Q: What chemical problem does this site pose for a binder?

A: The target, the molybdopterin synthase catalytic subunit from Verrucomicrobiales, presents hydrophobic and aromatic side chains interspersed with lysines and other polar groups. A binder has to cover the greasy parts while leaving the charges with water or a suitable partner. Here the binder is a nanobody. All structures and outcomes that follow come from a structural model and are plausible predictions, unverified by measurement.

Q: These are the starting sequences, each numbered sequentially, without an antibody numbering scheme.

Target: MHKLDLFLSNKALENTDPEWNPQFGAELIFWGVVRKIEKGKIIKGIEYSSYEDMAYKIAKNMSDEAFTKFGDHNAKIIHRIGFVPVCKPSVVLRVSTPHSKSSYQLSEWYLDKIKNTLPIWKKFI

Starting nanobody: QVQLQESGGGLVQPGGSLRLSCAASGSISSLDMLGWYRQPPGKQREWVATITSKGKLFYADSVKGRFAISRDNAKNTVYLQMNDLKPEDTAVYYCNAIKDGEPSWGQGTQVTVSS

Co-folded model of the target and the binder:
């Protein structure tokens, strides 16, 4: 069994503790934060955009692939849409798994997919 | 940024077919995603189809089964085969490429399906 929840939020990110699953003994949480220097230039922040229908279809495919590779898990991605200033988080990823080793593997895998596959577009400001 | 130029739009009767092409100024093999979007009259631009760098295909529900996205890396070209066209498919169609989260857009090609 597996579930990925994707949320696209126009508000500052919050990360509320979930209802814990009695089968899952590990959770990893990653915060992506906007930094001051991008591609050698000082920025004020990042403007994020996405096409919601596209993002949800791709996210569903991501979770099915993740289950095939790594097994049972829950994952939650909350990604901010709109302007995110420097020193504020743009994304939080939560991964819950039966054992800690798979939570590290899945977190790395999901972060790569957020960067390279999930259709959330950025413009440096 | 890669430059993109669409072609193949036009006027077609309902039930007809068109094939759109999108020529890229550079290699498309290194891009994260390639896709087609459309802007119907008076509406916001909406997503149509995507092909990923690993060849995965995604379609909006409104076009699934009727449209097919493909690419030719040797020609640096992306295609959209549109079959069984309907009046609601009338729109300006845009080609899009994404690298490291940064989009590049073409100028668009008009598709008109007359009822």
């Amino acid at each position: 069994m597996h579930k990925l929840d994707l949320f696209l939020s126009n508000k500052a990110l919050e990360n509320t503790d979930p209802e814990w699953n009695p089968q899952f003994g590990a959770e990893l949480i990653f915060w992506g934060v906007v930094r001051k220097i991008e591609k050698g230039k000082i920025i004020k922040g990042i403007e994020y955009s996405s096409y919601e229908d596209m993002a949800y279809k791709i996210a569903k495919n991501m979770s099915d692939e993740a289950f095939t590779k790594f097994g049972d898990h829950n994952a939650k991605i909350i990604h901010r849409i709109g302007f995110v200033p420097v020193c504020k988080p743009s994304v939080v990823l939560r991964v819950s798994t039966p054992h800690s080793k798979s939570s590290y593997q899945l977190s790395e895998w999901y972060l790569d997919k957020i960067k390279n596959t999930l259709p959330i577009w950025k413009k440096f400001i | 940024q890669v430059q993109l130029q669409e072609s193949g739009g036009g006027l077609v009767q309902p039930g007809g077919s068109l094939r759109l092409s999108c020529a890229a100024s550079g290699s498309i093999s290194s891009l994260d995603m390639l896709g087609w979007y459309r802007q119907p009259p008076g509406k916001q631009r909406e997503w149509v189809a995507t092909i990923t760098s690993k060849g995965k295909l995604f379609y909006a529900d409104s076009v699934k089964g009727r449209f097919a996205i493909s690419r030719d890396n040797a020609k640096n070209t992306v295609y959209l085969q549109m079959n069984d066209l309907k009046p609601e498919d009338t729109a300006v169609y845009y080609c899009n490429a994404i690298k490291d989260g940064e989009p590049s857009w073409g100028q668009g090609t008009q598709v008109t399906v007359s009822s």

The first round is Pro103→Leu, in the nanobody's CDR3, where the proline rests against the target's Trp121. What happens?

A: The variant ranks far lower, and the starting design remains the current lead. The model cannot place the variant reliably, so its contacts are unknown. Leucine can suit an aromatic neighbor, but there may be too little room here for its longer, branched side chain.

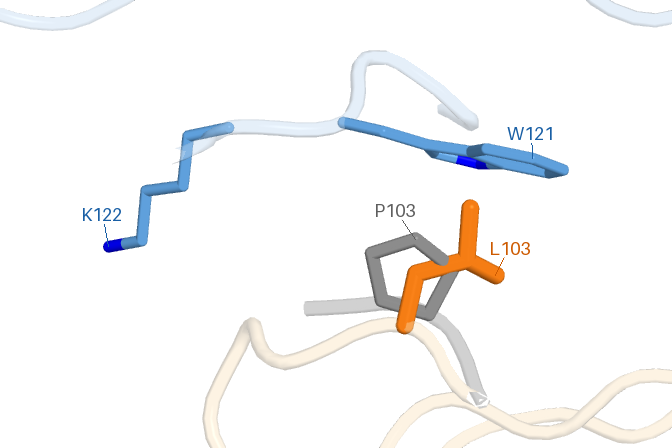
Pro103→Leu is laid onto the earlier pose beside target Trp121 and Lys122, with the old side chain gray, the new one orange and target residues blue. Each close-up shows one of several predicted models, with close polar atoms joined by dashes; a bond that most other predictions lack is treated as absent in the text.

Q: Next is Phe58→Glu in CDR2. The phenylalanine lies against the target's Ile58 and Asn61. How does it fare?

A: Predicted binding is greatly reduced, so Phe58 stays. No dependable binding pose emerges. A carboxylate is probably a poor substitute for a flat, nonpolar ring over the target's isoleucine.

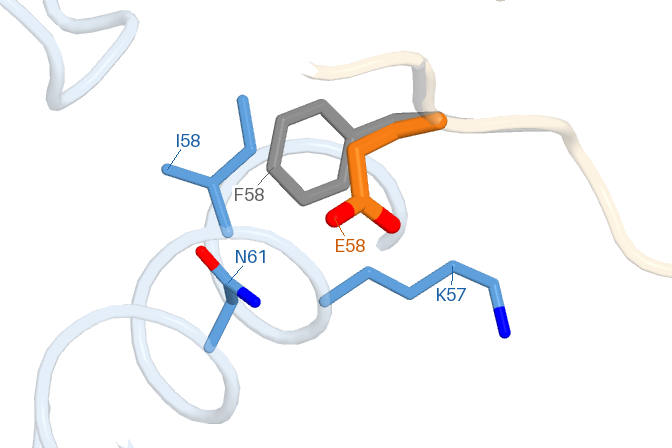
Phe58→Glu is overlaid on the earlier pose near target Lys57, Ile58 and Asn61.

Q: What about Asp32→Gln in CDR1, where the aspartate only grazes the target's Asn116?

A: This is expected to be a much weaker binder and is dropped. Its position on the target is uncertain, so no contact explains the result. Glutamine reaches one carbon farther than aspartate and may not fit the space.

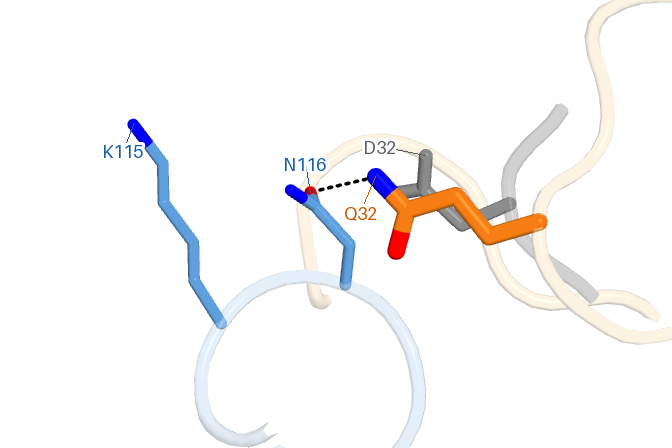
Asp32→Gln is shown with target Lys115 and Asn116.

Q: Phe58→Arg puts a positive charge in place of the ring that covers the target's Ile58 and Asn61. What is the result?

A: It ranks far below the current lead and is discarded, again without a trustworthy pose. Both charges have now fared badly, which suggests that the nonpolar ring matters. Arginine could also be repelled by the target's nearby Lys57.

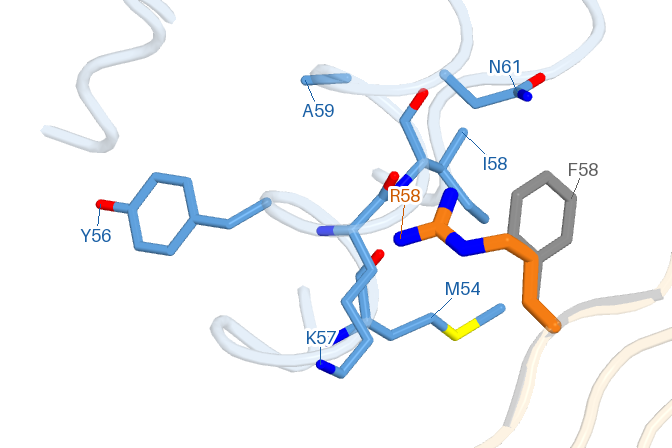
Phe58→Arg is superimposed on the earlier pose, with target residues including Met54, Lys57, Ile58 and Asn61.

Q: In CDR3, Gly101 makes a backbone-to-backbone hydrogen bond with the target's Lys122. What does Gly101→Asp do?

A: Predicted binding is reduced, and the glycine is retained. The model settles on no clear pose. An acid near a lysine looks attractive, but the existing bond uses the main chain, and a side chain might crowd it or disfavor the backbone shape it needs.

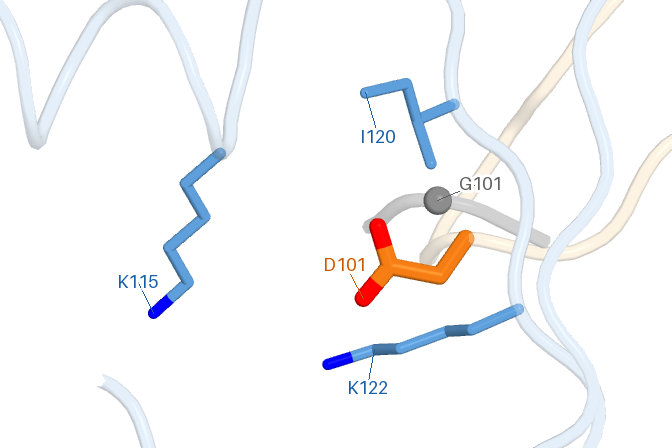
Gly101→Asp is shown with target Lys115, Ile120 and Lys122.

Q: The next mutation is Asp32→Asn, at the residue that brushes the target's Asn116. How does it compare?

A: It ranks higher and becomes the current lead. Asn32 forms a hydrogen bond with the target's Thr117. Asparagine keeps aspartate's length while replacing the charge with an amide that can donate hydrogen bonds. Since glutamine offers the same amide, the shorter reach is probably important.

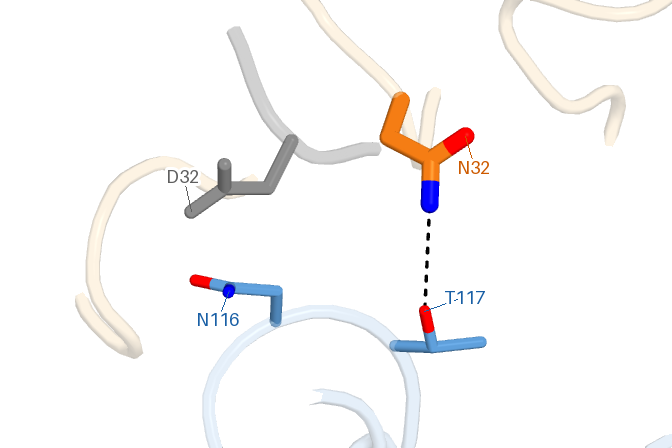
Asp32→Asn is shown beside target Asn116 and Thr117.

Q: With Asn32 in place, what comes of Asp100→Ala? This CDR3 aspartate has only slight contact with the target's Lys122.

A: Predicted binding is improved, and the mutation is carried forward. Ala100 just brushes the target's Lys115 and Lys122, while the nanobody's Met33 settles against the target's Ile58. The alanine's own contacts explain little. The aspartate had no salt bridge, so removing it may spare the cost of partly shielding an unpaired charge from water.

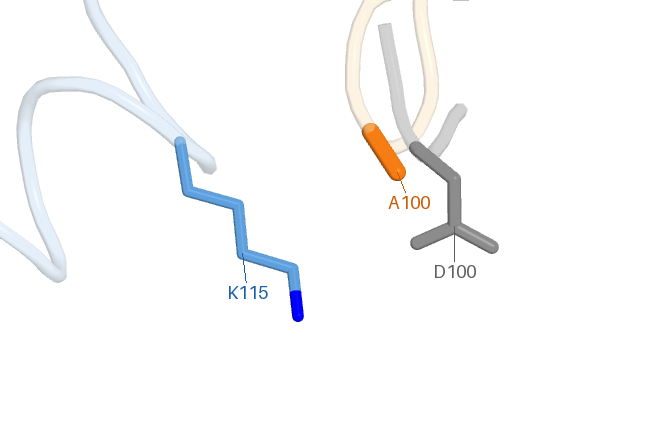
Asp100→Ala is shown near target Lys115.

Q: Also in CDR3, Ile98 packs against the target's Trp121. What about Ile98→Phe?

A: The variant is expected to be a stronger binder and takes over as the current lead. Phe98 touches the target's Pro119 as well as Trp121. In CDR1, Asn32 now leans on the target's Asn116, and Met33 gains contact with its Met54 and Pro119. The broader ring probably fills this hydrophobic patch better, since proline and tryptophan both pair well with aromatic faces.

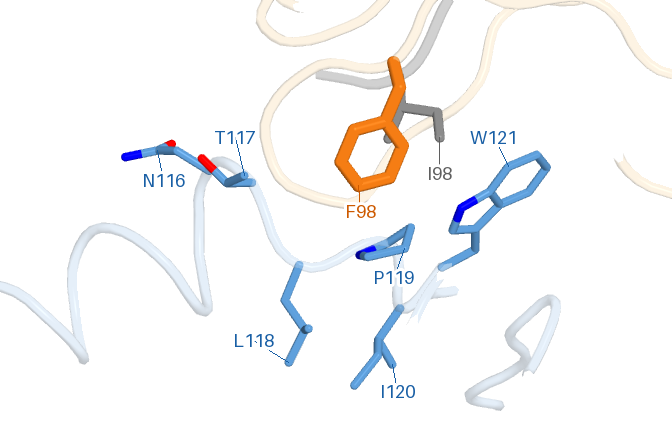
Ile98→Phe is shown along the target stretch from Asn116 to Trp121, including Pro119.

Q: The nanobody's Met33 now contacts the target's Met54, Ile58, Thr117 and Pro119. How does Met33→Leu turn out?

A: It ranks above the current lead and replaces it. Leu33 holds on to Ile58, Thr117 and Pro119 but gives up Met54, so wider contact is not the explanation. Leucine is similarly hydrophobic and less flexible than methionine, and may fit this hollow with less loss of freedom.

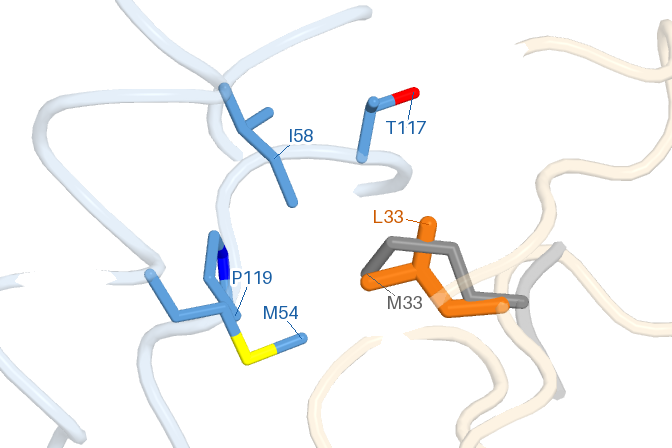
Met33→Leu is shown among target Met54, Ile58, Thr117 and Pro119.

Q: Lys56 in CDR2 lies against the target's Asn61. What follows from Lys56→Thr?

A: Predicted binding is essentially unchanged, and the current lead keeps its lysine. The shorter threonine hardly reaches Asn61, which suggests that neither this packing nor the positive charge contributes much.

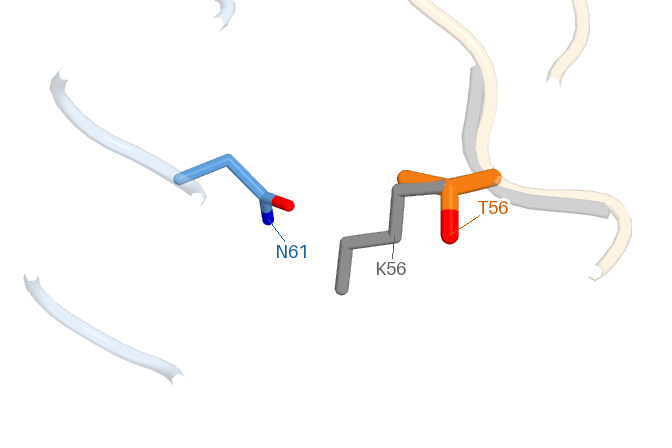
Lys56→Thr is shown next to target Asn61.

Q: Ala100 in CDR3 now skims the target's Lys115, Asn116 and Lys122. What does Ala100→Phe bring?

A: The two designs rank about equally, so alanine stays. Phe100 packs against Lys115 and Asn116, but the nanobody's Leu33 loses contact with the target's Ile58. The gain and loss may cancel, or a ring may simply earn little on such a polar surface.

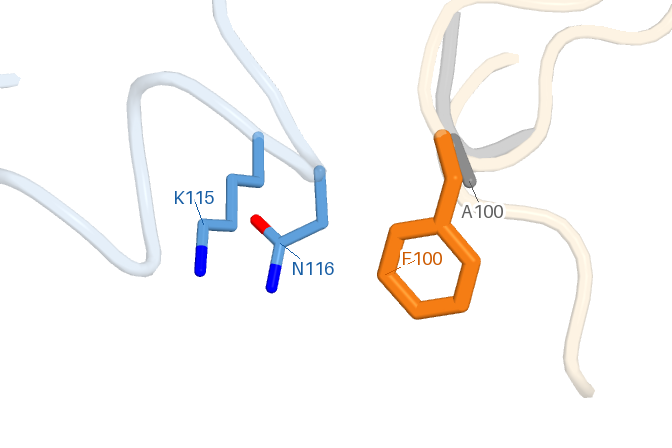
Ala100→Phe is shown with target Lys115 and Asn116.

Q: The nanobody's Phe58 currently rests on the target's Lys57, Ile58 and Asn61. How does Phe58→Trp do?

A: It is expected to be a weaker binder, so phenylalanine remains. Trp58 packs against Lys57 and Ile58 and hydrogen-bonds to the Lys57 backbone, but loses Asn61. The nanobody's Asn32 trades its packing against the target's Asn116 for hydrogen bonds to that residue's backbone and to Thr117, and its Lys54 no longer sits near the like charge of the target's Lys113. Against these apparent gains, Leu33 loses the target's Ile58. The larger ring may disturb the hydrophobic fit more than the new bonds can repay.

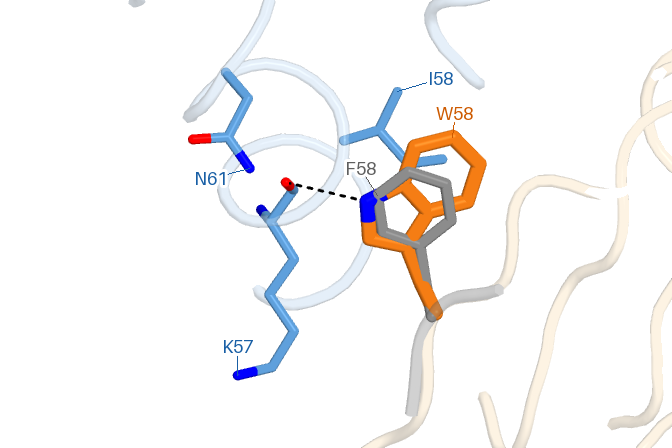
Phe58→Trp is shown against target Lys57, Ile58 and Asn61.

Q: Leu33 in CDR1 nestles against the target's Ile58, Thr117 and Pro119. What is the effect of Leu33→Arg?

A: Predicted binding is sharply reduced, and the mutation is set aside. Arg33 lies against the target's Met54 and Pro119 and hydrogen-bonds to the Thr117 backbone, but no longer packs against Ile58. In CDR3, Asn96 loses the target's Trp121 and Phe98 loses Pro119. A long, charged side chain in this mostly nonpolar hollow probably unsettles the neighboring packing too.

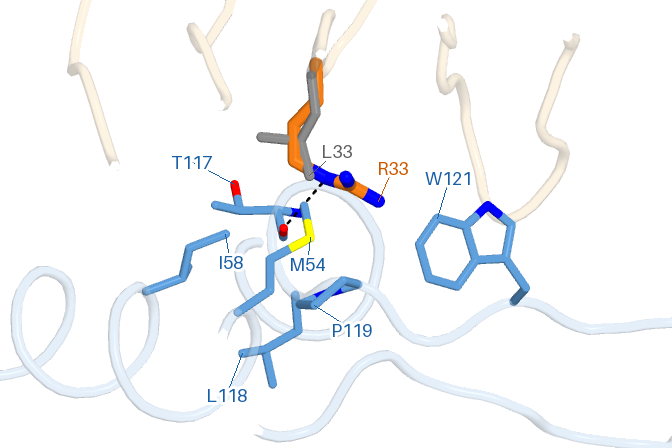
Leu33→Arg is shown with target Met54, Ile58, Thr117, Leu118, Pro119 and Trp121.

Q: And Leu33→Ser, replacing the same leucine between the target's Ile58, Thr117 and Pro119?

A: That ranks far lower than the current lead, which keeps Leu33. Serine manages only a glancing contact with the target's Met54. Small and polar, it likely leaves the hollow unfilled.

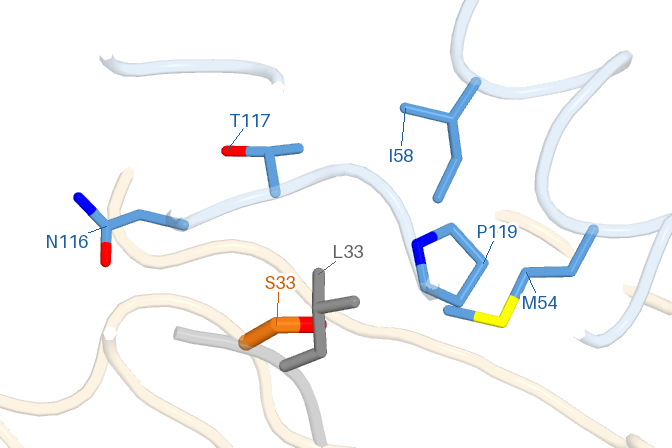
Leu33→Ser is shown with target Met54, Ile58, Asn116, Thr117 and Pro119.

Q: Pro103→Gly changes the CDR3 proline that sits against the target's Trp121. What does the model predict?

A: Predicted binding is improved, and this becomes the current lead. Gly103 scarcely touches Trp121, so its direct contacts do not account for the gain. Together with the leucine result, this suggests that the position favors little bulk. Glycine may also let the loop relax against the target.

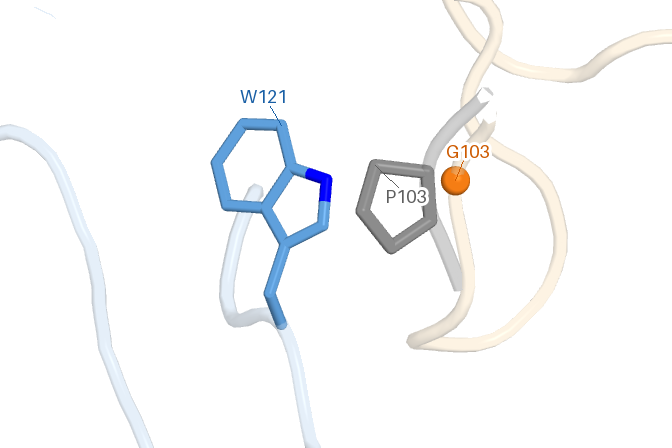
Pro103→Gly is shown beside target Trp121.

Q: What about Leu33→Asp, with the leucine still packed against the target's Ile58, Thr117 and Pro119?

A: The variant ranks lower and is not adopted. Asp33 makes only faint contact with Thr117, and the nanobody's Asn32 loses its packing against the target's Asn116. As with arginine and serine, a polar group seems unable to replace hydrophobic filling.

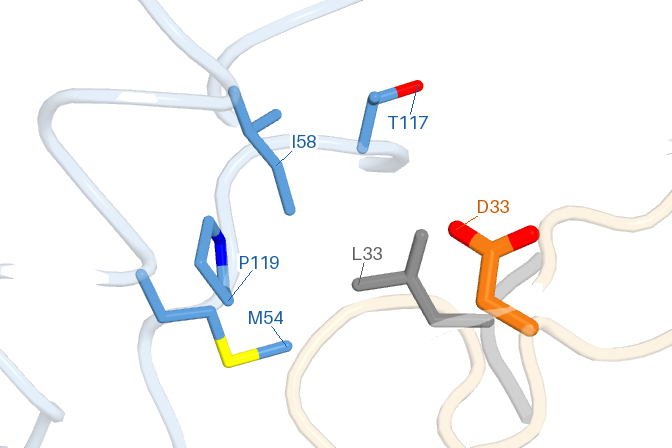
Leu33→Asp is shown among target Met54, Ile58, Thr117 and Pro119.

Q: Which design is best overall?

A: It is the one carrying Asp32→Asn + Met33→Leu + Ile98→Phe + Asp100→Ala + Pro103→Gly. It ranks far higher than the start, and the model is confident about its interface.

Final nanobody: QVQLQESGGGLVQPGGSLRLSCAASGSISSLNLLGWYRQPPGKQREWVATITSKGKLFYADSVKGRFAISRDNAKNTVYLQMNDLKPEDTAVYYCNAFKAGEGSWGQGTQVTVSS

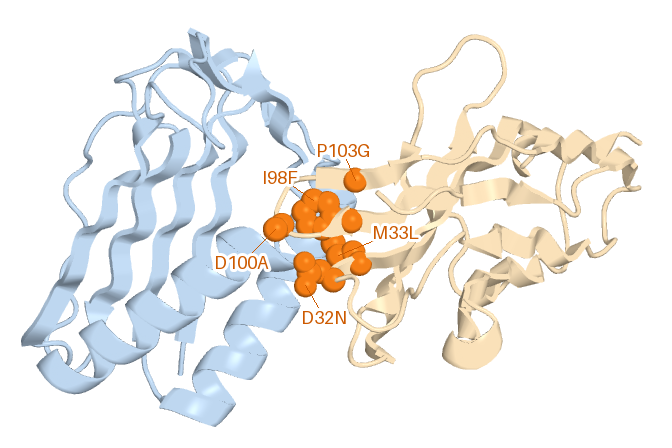
The final complex is shown with the target pale blue, the nanobody pale orange and the side chains that differ from the start as orange spheres.

Q: What, then, does this target want from a binder?

A: The predictions favor well-fitted hydrophobic side chains at the center. On the nanobody, that means leucine at 33 against the target's Ile58, Thr117 and Pro119, phenylalanine at 98 against Pro119, Ile120 and Trp121, and phenylalanine at 58 over Lys57, Ile58 and Asn61.

The framework contributes too, although these positions are not varied. Its Tyr37 and Trp47 cover the target's Tyr51 and Met54, Arg45 hydrogen-bonds to Tyr51, and Asp61 forms a salt bridge with Lys57 despite lying near Asp53. In CDR3, the likewise untested Glu102 pairs with the target's Lys39.

Around this core, the predictions favor a short, neutral amide at nanobody position 32, an uncharged residue at 100, and glycines at 101, which bonds to the target's Lys122 backbone, and at 103. Position 56 accepts lysine or threonine. They disfavor polar or charged residues at 33, a charge or a larger ring at 58, glutamine at 32, aspartate at 101 and leucine at 103, and they give no reason to trade central packing for extra hydrogen bonds.